A binder for this site had to cover exposed leucine, methionine and tyrosine side chains while satisfying the polar groups among them, since burying a charge or an amide without a partner is costly. The target was a metal-dependent transcriptional regulator from Clostridiaceae, and the binder was a 66-residue helical minibinder.

Target sequence: MHNIVDSSENYLEAIYRIKLNQQCVRSIDVANFLDLSKASVSRAMKKLKDSKLIDINNDAFIELTEEGKKIATSIYEKHMFLRQFFIKIGVDEAVADKDACKVEHVISEESFEKMKKYFNP

Starting binder: SKEEYMDFFLRLFEELAEDGDPEKAKRLYRRFENGLKVIKESAEDESQFRFLAQFQLELLIKEVRQ

This is the structural model for those sequences.
Amino acid sequence: MHNIVDSSENYLEAIYRIKLNQQCVRSIDVANFLDLSKASVSRAMKKLKDSKLIDINNDAFIELTEEGKKIATSIYEKHMFLRQFFIKIGVDEAVADKDACKVEHVISEESFEKMKKYFNP
Amino acid sequence: SKEEYMDFFLRLFEELAEDGDPEKAKRLYRRFENGLKVIKESAEDESQFRFLAQFQLELLIKEVRQ
Repeated sequence: MHNIVDSSENYLEAIYRIKLNQQCVRSIDVANFLDLSKASVSRAMKKLKDSKLIDINNDAFIELTEEGKKIATSIYEKHMFLRQFFIKIGVDEAVADKDACKVEHVISEESFEKMKKYFNP
Repeated sequence: SKEEYMDFFLRLFEELAEDGDPEKAKRLYRRFENGLKVIKESAEDESQFRFLAQFQLELLIKEVRQ
């Protein structure tokens, strides 16, 4: 099941979305954004750091690495494109957001690139 | 258009300043500037930059309306 295997992309996307709106990101910001416990987020941040997808500086601020940025930006673009696509074809906004969350992690790069080419915003 | 985009953003900040807190208007402007910088530094190409920048503005407008 997708939700068992890949919470890393959800965390990276969250960090990116928070970073769009404030200069500094800490684990508590991620926990509040995702409505998760601080303990769960702390474990996830250590995992992402060990995978070299984030760095945590001396002030405990989270920064995306270049690889982490690439992943986060890609997932965020997929989310927003799919969400807008679903809304345009008549899906309720809350359902569209939820469905975009599911699809963004599993759609191939090839399929997504073709969709962008043929379905302009 | 880009001109309509910039004019809308400037009017938004002017409305916020008149309705109350000039410091809130400054924070909102800085937040949008920061978002554009993040997108510019992460975007793969101009098309991705424009898409994400447009959406960031739309989210900001939605937040202000709430």

Every structure and binding outcome here was computed, and none was measured.

Binder helix 2 lay against target Y16, K19, L20 and N21, while helix 3 ran across target Y76, E77, M80 and F81 and reached target E93. Each step mutated the template, meaning the best design so far, and only an improvement replaced it. Residues belong to the binder unless marked as the target's.

The first step, N34H, changed a helix 2 asparagine that hydrogen-bonded to the backbone of target K19. The variant's predicted affinity was similar to the template's, so it was not kept. Histidine retained that bond, added others to target Q23 and the Q22 backbone, and rested against the loop. Exposed polar groups already bond to water, which may explain the lack of gain.

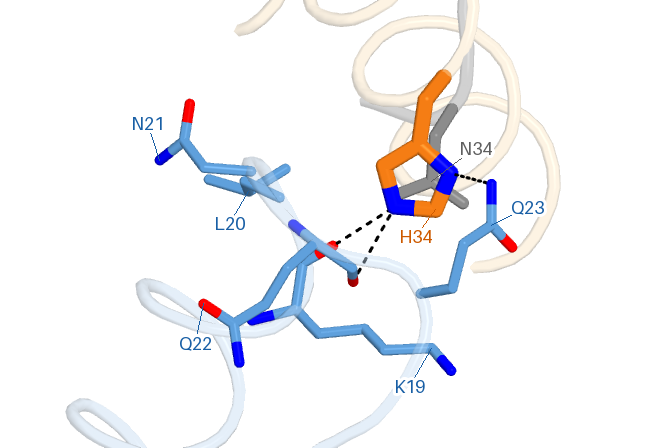
N34H, with the old side chain gray, the new one orange, and target K19 through Q23 blue. Here and below, any dashes link polar atoms that lie close in one sampled model; a bond that most other predictions lack is treated as absent in the text.

Q48H replaced a helix 3 glutamine that lay against target E77 and hydrogen-bonded to it. Introducing it sharply lowered predicted affinity, and the binder could not be placed reliably. A rigid ring probably could not match the reach and bonding angle of the flexible amide.

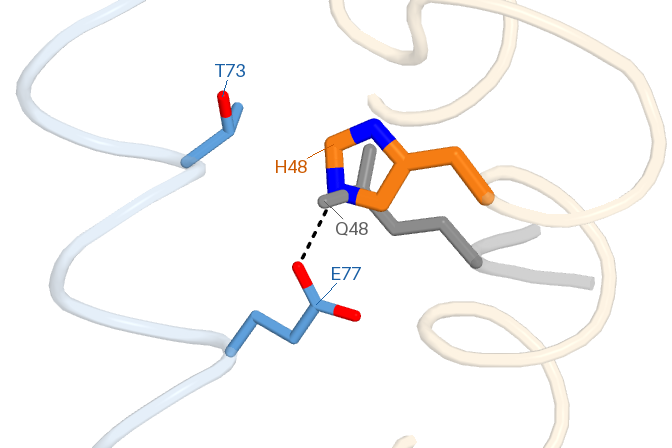
Q48H beside target T73 and E77.

L59F enlarged a helix 3 leucine that only grazed target Y76. With this mutation, modelled binding was essentially unaffected. Phenylalanine merely brushed target N21, apparently too peripheral to bury useful surface, and leucine stayed.

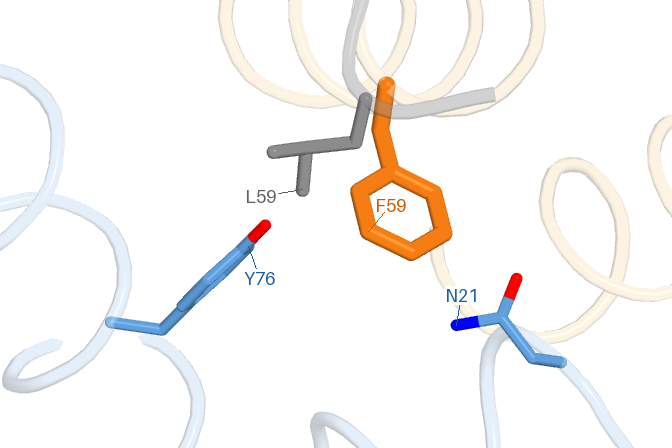
L59F with target N21 and Y76.

N34F, Q56Y and E58D came together. N34 bonded to the target K19 backbone, while on helix 3, Q56 bonded to target N21 and E58 skimmed target Q84. The variant's predicted affinity was lower, and its placement was uncertain. Trading two hydrogen-bonding amides for bulky rings was a plausible cause, though no mutation was isolated.

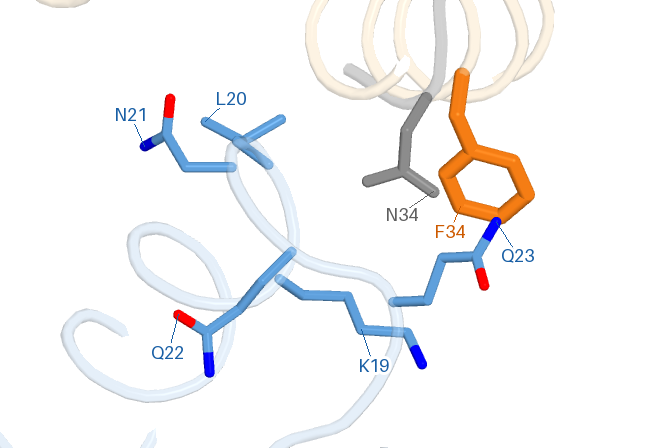
N34F on the template's pose, near target K19 through Q23.

The next step combined R31Y and V38I on helix 2 with L52S and E58H on helix 3. R31 bonded to target N21, V38 contacted target Y16, K19 and L20, L52 covered target Y76 and E77, and E58 hardly reached target Q84. Introducing the set greatly lowered expected affinity and left no dependable pose. Serine may have uncovered a nonpolar patch, but the other mutations could have contributed.

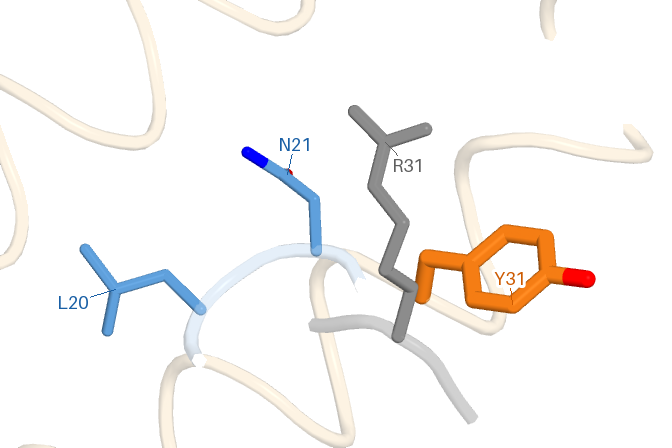
R31Y beside target L20 and N21.

Q48N, F51Y and L52Y altered the residues surrounding target E77, of which F51 also touched target M80 and F81, and L52 target Y76. Predicted binding suffered badly, with no clear docking arrangement. The shorter amide may have fallen short of the glutamate, or the new hydroxyls may have been buried without partners.

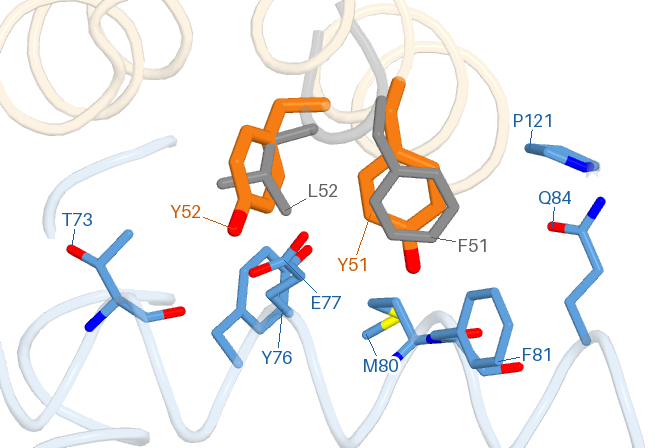
F51Y and L52Y on the template's pose, facing target Y76, E77, M80 and F81.

L52F alone changed the leucine lying on target Y76 and E77. The variant's predicted affinity was far higher, and it became the template. Phenylalanine kept both contacts and reached target Y16 and T73, bridging two target helices. S42 and Q48 lost some packing, and K62 was no longer near the like charge of target R83. The broad, nonpolar ring probably filled space that leucine had left open.

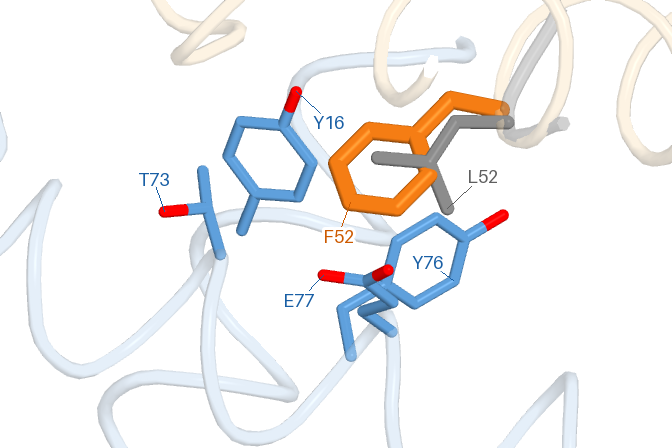
L52F among target Y16, T73, Y76 and E77.

E44S, in a loop, came with S47Y and F51L on helix 3. Only F51 had steady contacts, with target E77, M80 and F81. Introducing the trio raised predicted affinity, and all were carried forward. Y47 lay against target E77 and K116, L51 kept target E77 and M80, and S44 stayed free. Q48 regained its packing, and F55 reached target R83. Tyrosine's added surface was a likely contributor, although it was never tested alone.

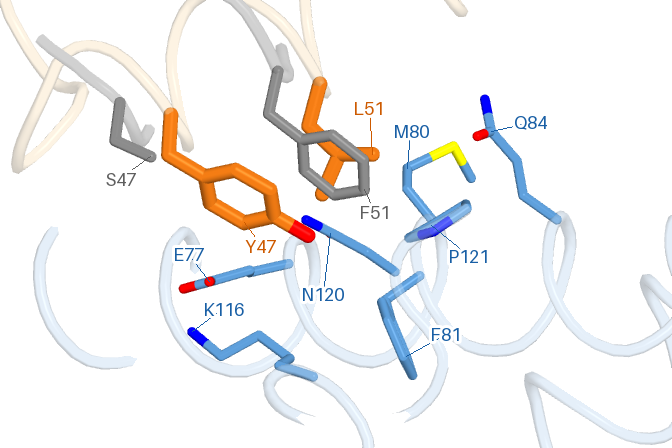
F51L and S47Y with target E77, M80, F81 and K116.

N34H was then tried on this template, where N34 had no lasting contact. Here, modelled binding suffered. Histidine engaged the target loop as before, and E58 gained a salt bridge to target R83, so the contacts did not explain the decline.

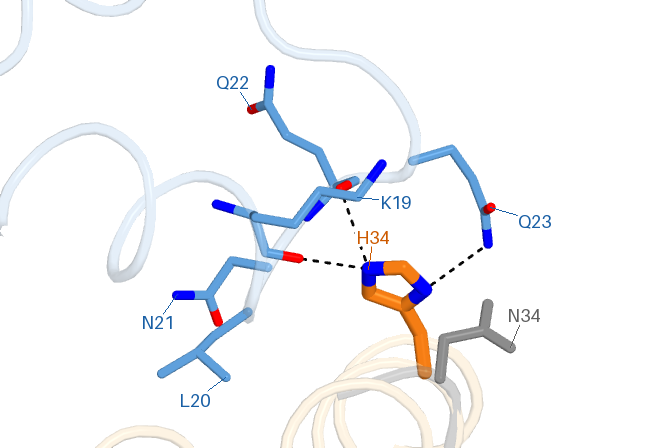
N34H beside target K19, N21, Q22 and Q23.

L59M replaced a leucine that now just brushed target N21. The variant's predicted affinity was lower. Methionine found no steady partner, and Q56 lost a hydrogen bond to the target L20 backbone while gaining packing there. That indirect loss may have mattered, despite a new salt bridge from E58 to target R83.

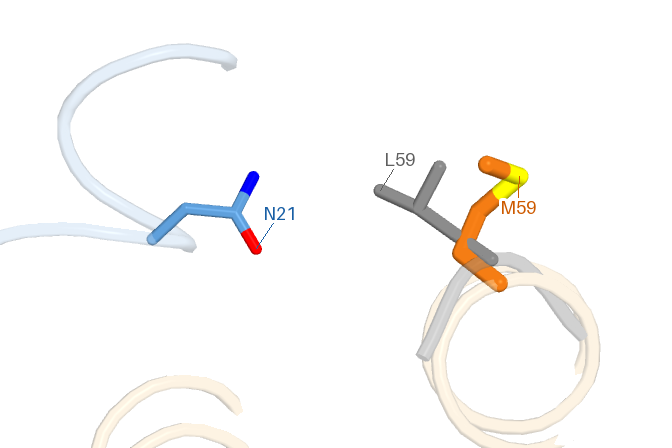
L59M near target N21.

Q48K put a positive charge in place of the glutamine bonded to target E77. Introducing it lowered computed affinity steeply, and no trustworthy pose emerged. An opposite charge does not guarantee a salt bridge: lysine may have had unsuitable geometry or been repelled by target K69 and K70. As with histidine, the result suggested a need for glutamine's particular fit.

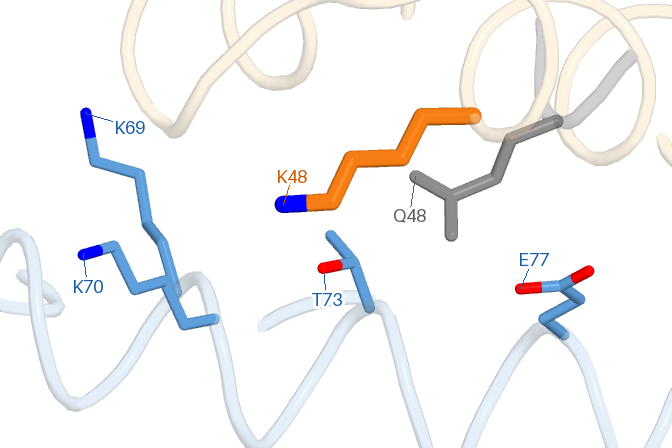
Q48K on the template's pose, with target K69, K70, T73 and E77.

N34H, S42T and F55G followed. N34 had no stable partner, S42 on helix 2 bonded to target Y16, and F55 on helix 3 covered target M80 and R83. Predicted binding suffered severely, and the complex was poorly defined. Glycine was the main suspect, because it removes the ring and tends to destabilize helices.

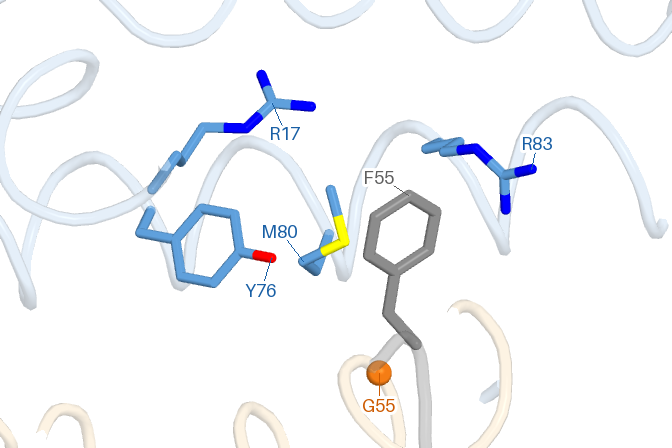
F55G on the template's pose, opposite target Y76, M80 and R83.

L60N placed an amide on helix 3 where leucine scarcely met target N21. The variant's predicted affinity was far lower. The binder shifted, losing V38's contact with target K19, Q56's bond to the target L20 backbone and K62's salt bridge to target E93. Leucine probably supported the binder's own fold, holding those residues in position.

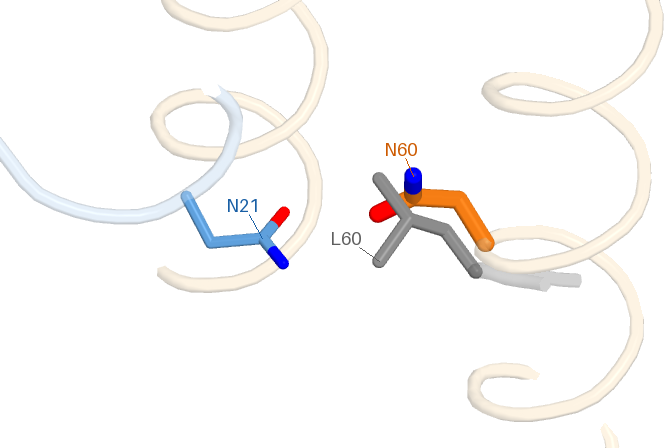
L60N near target N21.

Y5M on helix 1 was combined with N34H, S42T and L59M. Y5 and N34 lacked steady target contacts, S42 bonded to and rested on target Y16, and L59 grazed target N21. Introducing all four raised predicted affinity, giving a new template. H34 bonded to target Q23 and the K19 and Q22 backbones, T42 preserved serine's contacts, and Q56 added packing on target L20. Neither methionine held the target. N34H and L59M had each hurt the same template alone, so the benefit seemed to depend on the other mutations or on the combination.

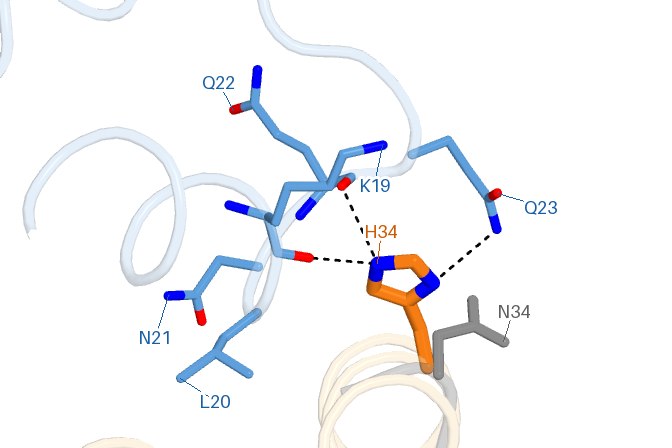
N34H with target K19, Q22 and Q23.

R31F, Q48D, L51Q and L60V came next. R31 rested on target N21, which L60 only skimmed, while Q48 bonded to target E77 and L51 touched target E77 and M80. Modelled binding suffered greatly, with no reliable placement. Aspartate probably repelled the glutamate, and glutamine may have suited the methionine poorly, but the effects could not be separated.

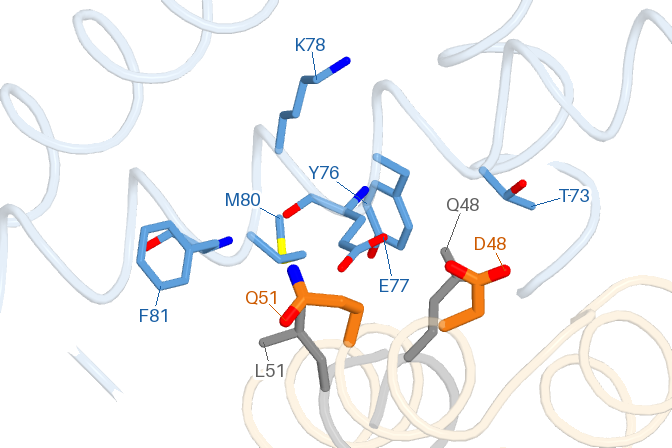
L51Q and Q48D on the template's pose, near target E77 and M80.

Q56S shortened the glutamine that lay on target L20 and bonded to its backbone and to target N21. The variant's predicted affinity was lower. Serine kept only a glancing contact with target L20, apparently too short to make either hydrogen bond.

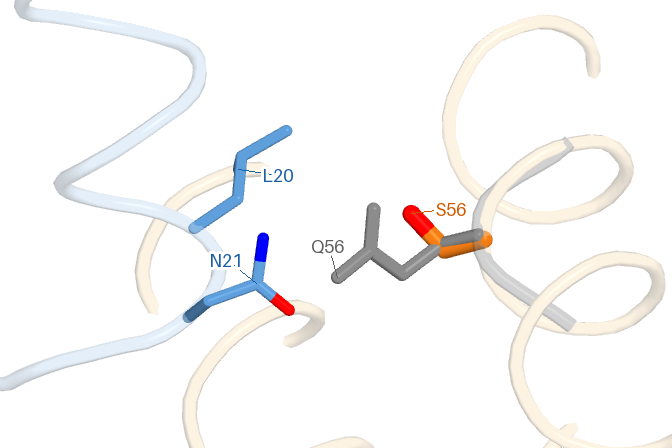
Q56S beside target L20 and N21.

Q48H, F55Y, Q56F and K62H spanned helix 3, where the old residues engaged target E77, target M80 and R83, target L20 and N21, and target E93, respectively. Introducing them sharply lowered expected affinity and left the pose unresolved. Q48H had been very damaging alone, and removing another amide and a salt bridge may have compounded it.

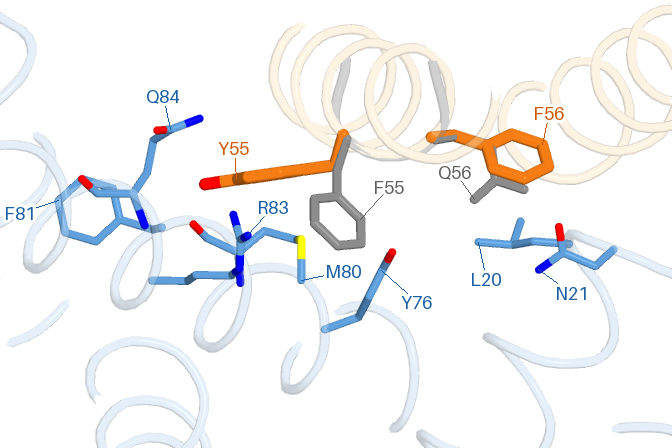
F55Y and Q56F on the template's pose, with target L20, N21, M80 and R83.

D45S in a loop and V64A on helix 3, both without steady target contacts, accompanied F55G, at the ring covering target M80 and R83. Predicted binding suffered heavily. Glycine hardly reached target M80. Although M59 now met target N21, R31 and Q48 lost packing, and Y47 lost a hydrogen bond to target N120. Removing the ring probably loosened the wider interface.

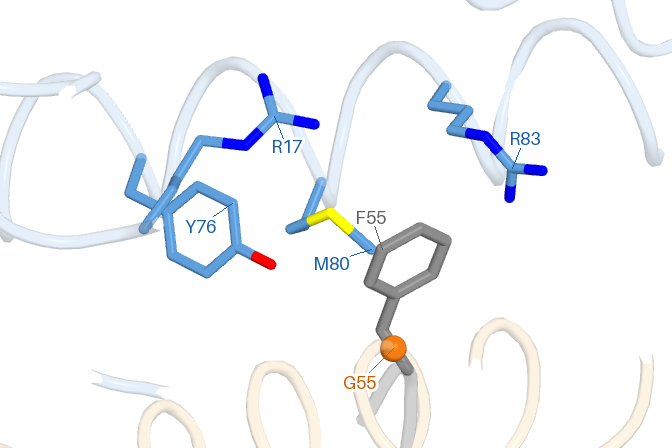
F55G opposite target Y76, M80 and R83.

F55G was also paired with D19P in a loop and R50S on helix 3. Of the old residues, only F55 consistently touched the target, at M80 and R83. The variant's predicted affinity was far lower, with no credible pose. Every variant containing F55G had fallen steeply, which implicated it without isolating it.

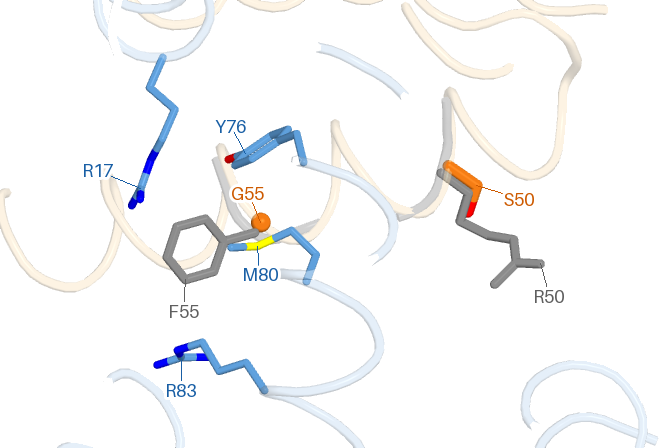
F55G and R50S on the template's pose, with target Y76, M80 and R83.

The best design was therefore the template carrying Y5M, N34H, S42T, E44S, S47Y, F51L, L52F and L59M. It was predicted to bind far better than the starting binder, with a confidently modelled interface.

Final binder: SKEEMMDFFLRLFEELAEDGDPEKAKRLYRRFEHGLKVIKETASDEYQFRLFAQFQLEMLIKEVRQ

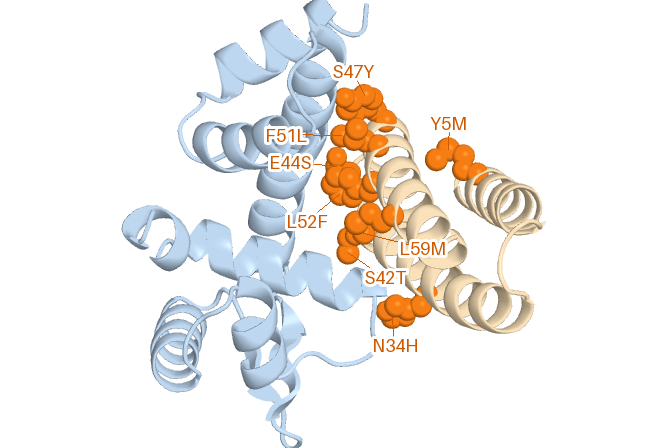
The final complex, with the target pale blue, the binder pale orange and the mutated side chains as orange spheres.

Overall, the predictions favored a nonpolar center on helix 3. Phenylalanine at 52, the only single mutation that helped, spanned target Y16, T73, Y76 and E77, while F55 and L51 covered target M80. Around them, the favored design had glutamine at 48 for target E77, glutamine at 56 for target L20 and N21, tyrosine at 47 for target K116 and N120, and lysine at 62 for target E93. On helix 2, aliphatic V38 and I39 covered target L20, R31 rested on target N21, and a small hydroxyl side chain at 42 met target Y16. The value of histidine at 34 depended on its company.

The predictions argued against histidine or a charge at 48, a short side chain at 56 and a polar one at 60. With less certainty, because these came only in combinations, they also disfavored glycine at 55, aromatic rings at 56 and hydroxyl-bearing side chains at 52.